Client: The target is inosine-5'-monophosphate dehydrogenase from Sulfuracidifex, possibly just one domain: MDQHYISRKVIVAKPSDLLVDSAKDMSLLNISALAVVDEKGRMIGILTERDITRAAADGNLNSTVADYMTKDVIGIDASADLQDAARLMIDKGIRHLPVTDKGKVVGIISIRDIAKAIIQI

The starting binder is a nanobody, numbered sequentially: QVQLQESGGGLVQPGGSLRLSCAASGSISSFDFMGWYRQAPGKQRELVAAILSDGGTQYADSVKGRFTISRDNAKNTVYLQMNSLKPEDTAVYYCTANGVLAGGKYWGQGTQVTVSS

Computed backbone of the complex, before any changes:
Amino acid sequence: MDQHYISRKVIVAKPSDLLVDSAKDMSLLNISALAVVDEKGRMIGILTERDITRAAADGNLNSTVADYMTKDVIGIDASADLQDAARLMIDKGIRHLPVTDKGKVVGIISIRDIAKAIIQI
Amino acid sequence: QVQLQESGGGLVQPGGSLRLSCAASGSISSFDFMGWYRQAPGKQRELVAAILSDGGTQYADSVKGRFTISRDNAKNTVYLQMNSLKPEDTAVYYCTANGVLAGGKYWGQGTQVTVSS
């Protein structure tokens, strides 16, 4: 997978962070996902705009990142092609995948990133 | 672990300028995001300016056109140039650095900016 298509804006959140503060960060930075890391810097979840939407629907925006993050993080290896990434997103009903290289998260690819790659922008 | 040290705060008259500095103990090129938050008494902490690893910048509407964030990778330092300061800009300003590859989210101790006649 060409690194040009991987979002390098891998911004982190802590599980104890407030959802409202995370939403403000995502809005200001124009990003759709945050990597949730533990005290050792290990990725333990992902928080997306979809999760913020669910929290708003529940009336729980004063809750924490831990309460709404996706804990079973599905990633894809950096050597995989874009079609494999797109198929995985469709099969799992998700729009963002952490990209790993040698077992470490190096970025996030979104369905929008895949679309950009197809039309070469 | 990365340490962040702010400097450059102080007292300034309305319409004045200040330049905040944030020196990092290690290379800043490993962070996906560096930025400035501020917190006024009795208010929530807010992100006011950010610089991303690709060099892109983002600003809160309240400071757009008046504040400029920049970085010097050789000095491992991020700057916030604050012009046309208003009393509403009075706050403690915190430097932050953030990134998965850098191993987390880091904060400085804060520097006070007071805009008062």

How does it sit?

Consultant: Every structure and outcome here is computed, not measured. CDR3 lies against the target's Val10, Ile11, Val12, Val105 and Val106, and forms a salt bridge with its Asp17. CDR1 and CDR2 meet target residues 9 to 11 and Leu29, while the framework holds the target helix bearing Lys24, Asp25, Leu28 and Leu29. Each round mutates the parent, the best design so far.

Client: Take Asp32Pro, Asn98His and Gly99Ser. Asp32 touches target Val10, Asn98 hydrogen-bonds to target Val12's backbone, and Gly99 skims both valines. What happens to affinity?

Consultant: Predicted affinity drops sharply. No reliable pose emerges; losing the backbone bond is one possible cause.

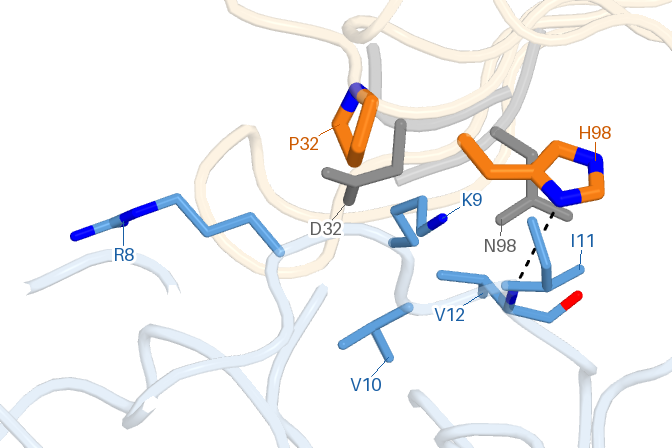
Asn98His and Asp32Pro beside target residues 8 to 12, with old side chains gray, new ones orange and target residues blue. Each close-up shows one of several predicted models, with close polar atoms joined by dashes; the text follows the consensus of the predictions, so the two can differ.

Client: Ala50 grazes target Leu29. Does Ala50Asp make a better binder?

Consultant: A poorer one, by prediction. Its placement is uncertain, and a charge probably sits badly beside leucine.

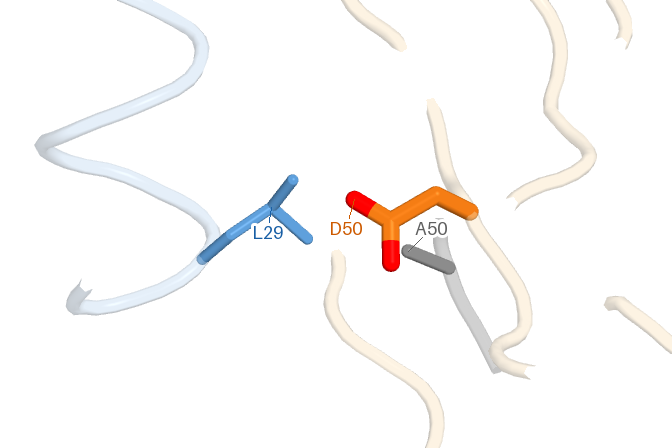
Ala50Asp near target Leu29.

Client: How do Asp54Gln and Tyr59Trp affect recognition? Asp54 has no lasting contact, and Tyr59 brushes target Leu28.

Consultant: Predicted recognition suffers. The pose becomes doubtful, which such faint contacts don't explain.

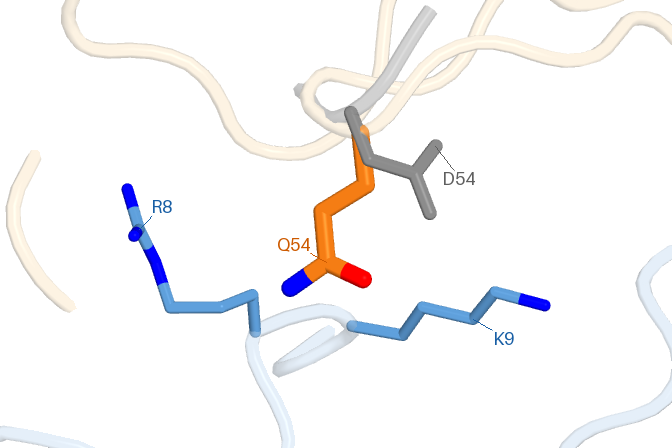
Asp54Gln near target Arg8 and Lys9.

Client: What do Asp32Ser and Gln58Lys do to affinity? The old residues touch target Val10 and Leu29, respectively.

Consultant: They raise predicted affinity, and both carry forward. Ser32 hydrogen-bonds to the backbone of target Arg8 and Val10, Lys58 still meets Leu29, and binder Asp54 gains a salt bridge with target Lys9. A small hydroxyl plausibly suits exposed backbone, though neither mutation is tested alone.

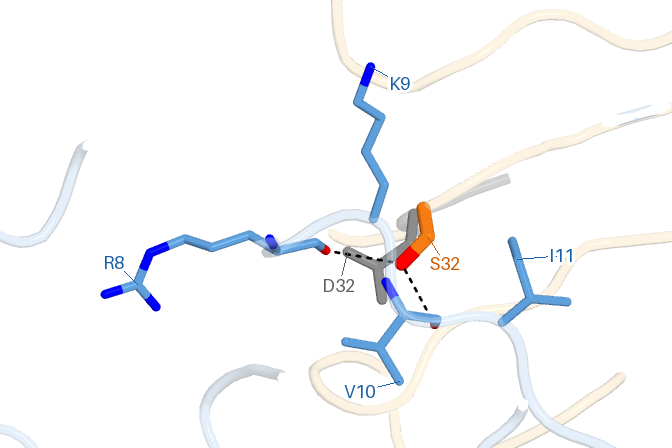
Asp32Ser beside target residues 8 to 11.

Client: Phe33 rests on target Ile11 and Leu29, Ser53 grazes target Lys9, and Leu101 meets target Val106. Do Phe33Pro, Ser53Lys and Leu101Ile improve the binder?

Consultant: It is predicted to be far poorer, with no settled pose. Losing the ring or putting lysine near lysine could be responsible.

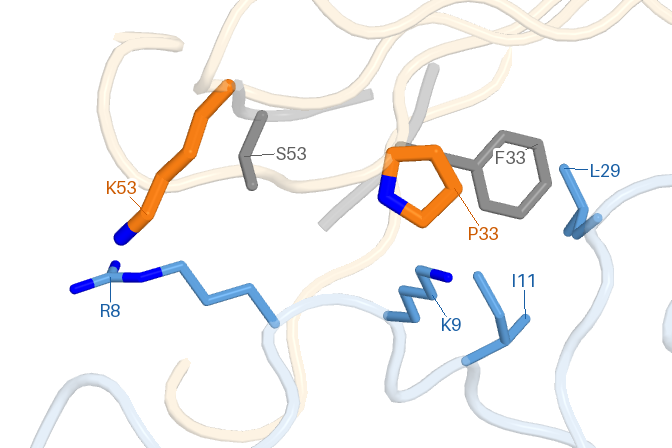
Phe33Pro and Ser53Lys near target Lys9, Ile11 and Leu29.

Client: How does recognition respond to Lys58Trp and Val100Phe? Lys58 touches target Leu29; Val100 contacts target Val10 and Val105, with a backbone bond to Val10.

Consultant: It suffers badly in the prediction. No trustworthy pose remains, and either larger side chain might be the obstacle.

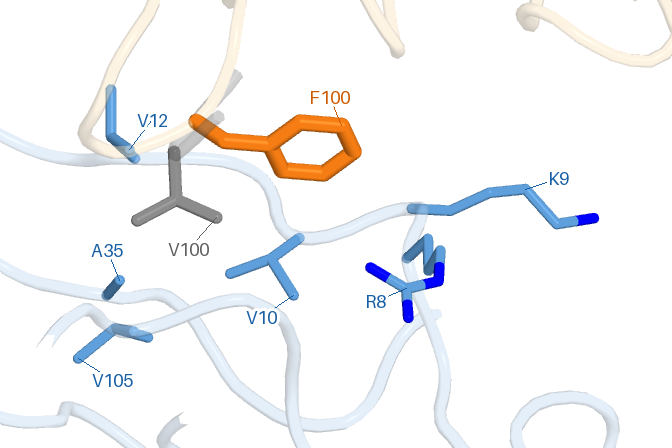
Val100Phe, laid onto the parent's pose, near target Val10, Val12 and Val105.

Client: And affinity with Ser32Gly, Phe33Gly and Ser53His? Ser32 bonds to target backbone, Phe33 covers target Ile11 and Leu29, and Ser53 skims target Lys9.

Consultant: Computed affinity falls steeply, and the pose is unresolved. The glycines remove a hydroxyl and a ring, and may loosen CDR1.

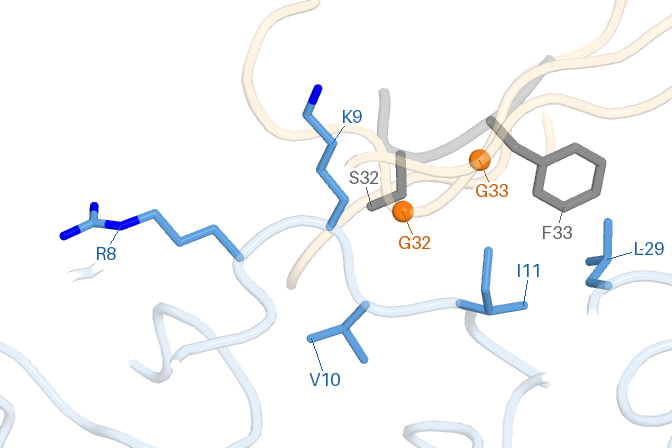
Ser32Gly and Phe33Gly near target Val10, Ile11 and Leu29.

Client: Asn98 bonds to target Val12, and Gly103 brushes target Gly41. Is the Asn98Asp, Gly103Trp version better?

Consultant: Far poorer, by prediction, with no dependable placement. Aspartate lacks asparagine's hydrogen-bond donor, and tryptophan may crowd the loop.

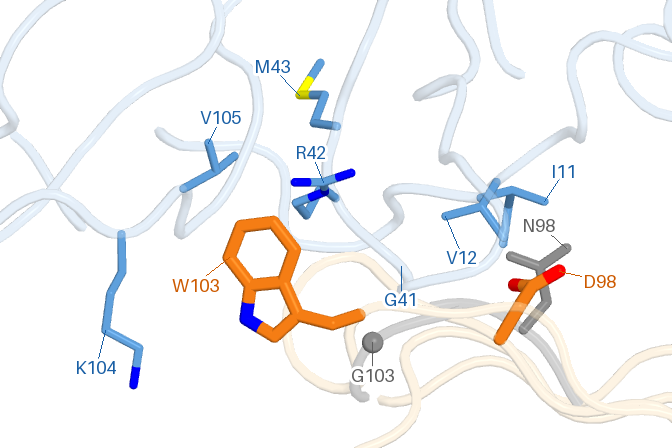
Gly103Trp and Asn98Asp near target Ile11, Val12 and Gly41.

Client: What about recognition with Asn98His and Lys105Asn? Both old residues contact target Val12, and Lys105 pairs with target Asp17.

Consultant: Predicted recognition suffers greatly. No clear pose forms, perhaps because two polar anchors change together.

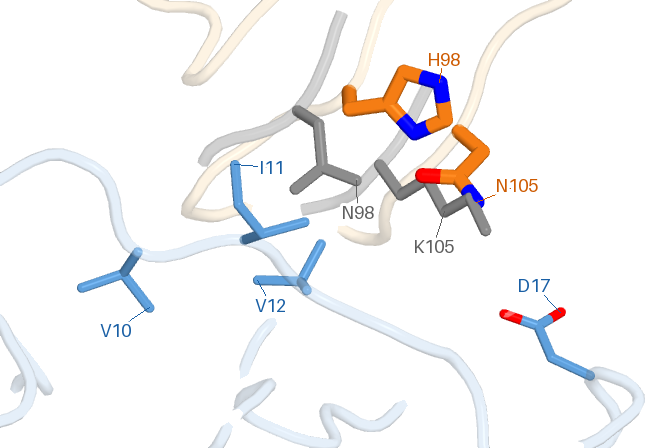
Lys105Asn and Asn98His near target Val12 and Asp17.

Client: Tyr59 grazes target Leu28, and Gly99 target Val10 and Val12. What do Tyr59Phe and Gly99Ala do to affinity?

Consultant: They lower predicted affinity. Phe59 still grazes Leu28, but Ala99 makes no stable contact. Binder Val100 loses its backbone bond, and Lys105 leaves target Val12, suggesting that the added methyl shifts CDR3.

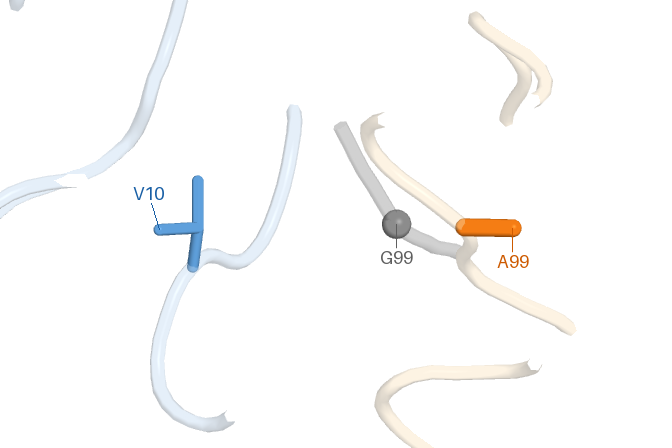
Gly99Ala beside target Val10.

Client: Do Phe33Tyr and Ala102Ile give a better binder? Phe33 covers target Ile11 and Leu29, while Ala102 touches nothing consistently.

Consultant: Yes, in the prediction, so both join the parent. Tyr33 covers the same pair and Ile102 stays clear, so the contacts don't explain the gain.

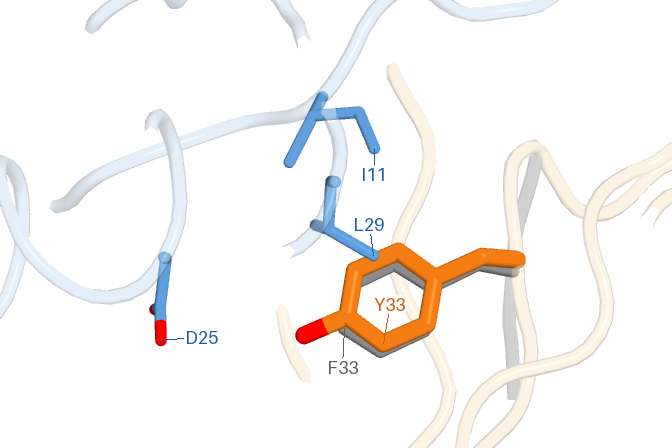
Phe33Tyr near target Ile11, Asp25 and Leu29.

Client: Asp54 now only skims target Lys9, and Gly104 target Val12 and Val37. How do Asp54Asn and Gly104Tyr affect recognition?

Consultant: Modelled recognition is much worse. Asn54 still skims Lys9, and Tyr104 reaches target Lys40 and Gly41. Binder Lys105 gains a salt bridge with target Asp25, but Lys58 loses target Leu29 and Val100 loses target Val105. The ring may push the binder out of position.

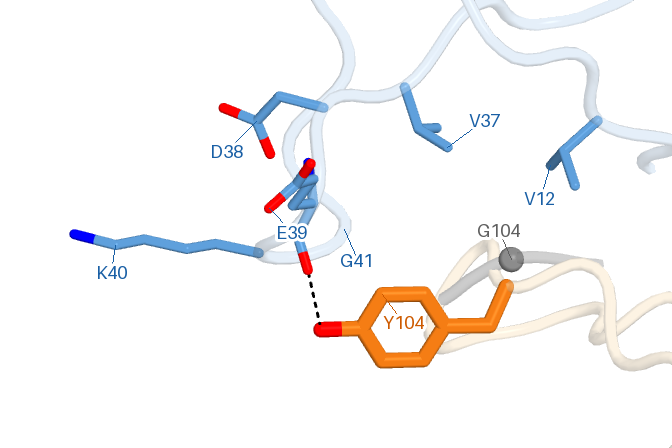
Gly104Tyr near target Val37, Lys40 and Gly41.

Client: What happens to affinity with Ser53Ala, Val100Ile and Leu101Glu? Ser53 grazes target Lys9, Val100 holds target Val10 and Val105, and Leu101 now just brushes target Val105 and Val106.

Consultant: Predicted affinity rises, and all three are kept. Ala53 rests against target Lys9, and Glu101 forms a salt bridge with it. Ile100 lacks the backbone bond but adds target Val12 and Val37, while binder Lys105 pairs with target Asp25. Charge pairing and wider packing may both contribute.

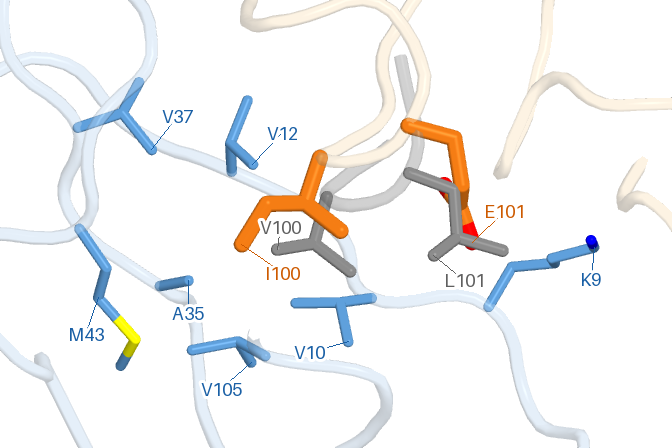
Val100Ile and Leu101Glu near target Lys9, Val10, Val12, Val37 and Val105.

Client: Ser30 skims target Lys9, and Tyr33 covers target Ile11 and Leu29. Is the Ser30Asn, Tyr33Phe version better?

Consultant: They are predicted to be on par, so the parent stays. Both positions keep their contacts, while binder Lys105 trades target Asp25 for Lys14. The tyrosine hydroxyl seems dispensable.

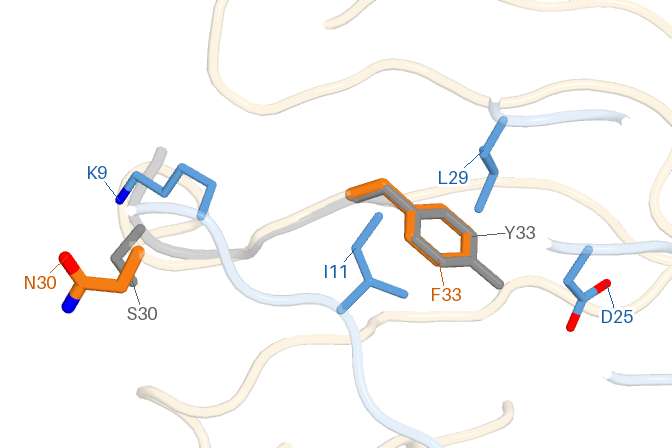
Tyr33Phe and Ser30Asn near target Lys9, Ile11 and Leu29.

Client: Ile100 sits among target Val10, Val12, Val37 and Val105. What does Ile100Asp do to recognition?

Consultant: Predicted recognition is essentially unchanged, and Ile100 stays. Asp100 only skirts the patch, but binder Tyr33 gains contact with target Asp25, and Tyr37 bonds to target Asp21's backbone. Those gains may offset the lost packing.

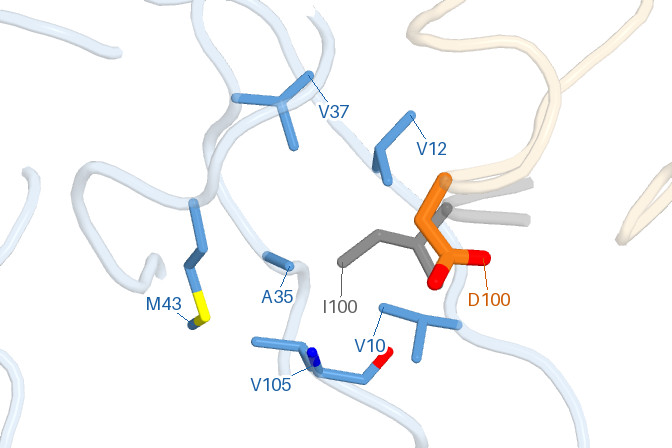
Ile100Asp near target Val10, Val12, Val37 and Val105.

Client: And affinity with Ser32Asn, Tyr33Phe and Leu52Ile? Ser32 touches target Lys9 and Ile11 and bonds to Val10's backbone; Tyr33 covers target Ile11 and Leu29; Leu52 grazes that leucine.

Consultant: Expected affinity falls. Asn32 keeps only the bond, Phe33 keeps its contacts, and Ile52 grazes target Lys9. Binder Ala53 and Glu101 lose Lys9, and Lys105 loses target Asp25. Phe33 was tolerated earlier, so the other two mutations are likelier causes.

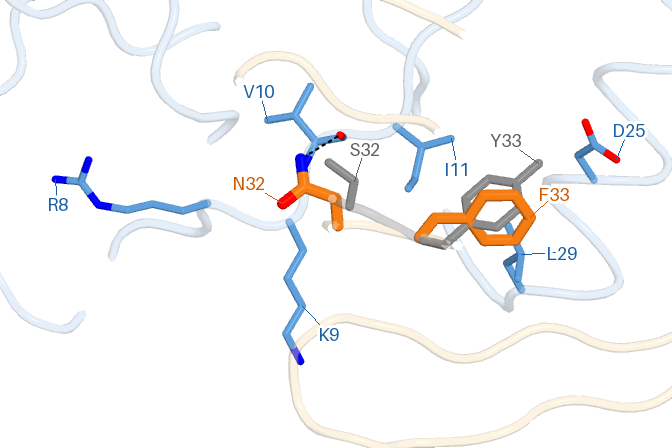
Ser32Asn and Tyr33Phe near target Lys9, Val10, Ile11 and Leu29.

Client: With Ile100 against those four target valines, does Ile100Phe make a better binder?

Consultant: Yes, by prediction, and it is kept. Phe100 retains all four, adds target Met43 and Val106, and restores the backbone bond to Val10. Binder Ser32 bonds to target Arg8's backbone and Glu101 to target Ser7, although Ala53 and Glu101 leave Lys9 and Lys105 leaves Asp25. The ring probably fills the hydrophobic patch more completely. Its earlier setback may therefore reflect Lys58Trp or the different parent.

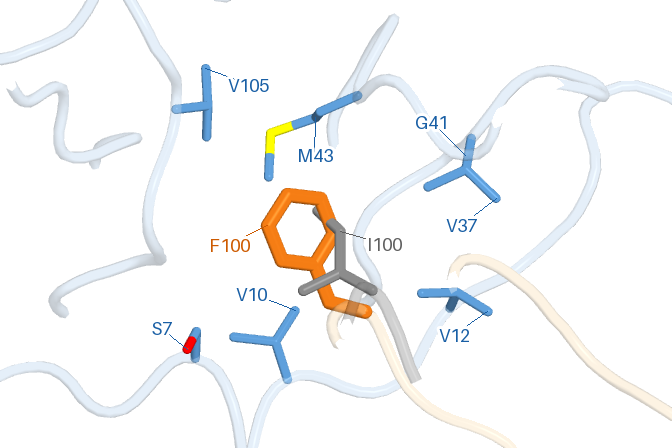
Ile100Phe among target Val10, Val12, Val37, Met43 and Val105.

Client: Which design is best overall?

Consultant: That one, with a confidently modelled interface and far better predicted binding than the start. It carries Asp32Ser, Phe33Tyr, Ser53Ala, Gln58Lys, Val100Phe, Leu101Glu and Ala102Ile: QVQLQESGGGLVQPGGSLRLSCAASGSISSFSYMGWYRQAPGKQRELVAAILADGGTKYADSVKGRFTISRDNAKNTVYLQMNSLKPEDTAVYYCTANGFEIGGKYWGQGTQVTVSS

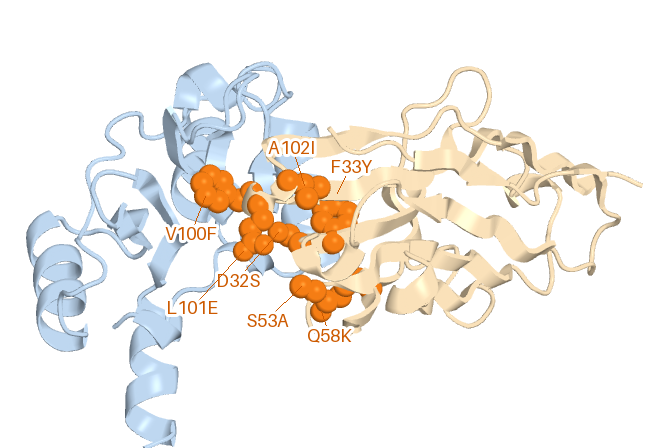
The final complex, with the target pale blue, the binder pale orange and changed side chains as orange spheres.

Client: What does this target want from a binder?

Consultant: The predictions favor bonding to the target's backbone at Arg8, Val10 and Val12, through binder Ser32, Phe100 and Asn98, while covering the hydrophobic surface nearby. Phenylalanine does best at binder position 100, though even aspartate is tolerated. Position 33 suits an aromatic ring over target Ile11 and Leu29.

Around that core, favored designs have Glu101 near target residues 7 to 9, Lys105 paired with target Asp17, and Leu47 and Lys58 against target Leu29. Framework Tyr37 and Gln44 bond to target Asp25 and Lys24, though they were never varied.

The predictions disfavor aspartate at binder position 50. They also argue against replacing Asn98, removing the ring at 33, putting tryptophan at 58, or enlarging glycines 99, 103 and 104, but those warnings come from combined mutations and are less certain.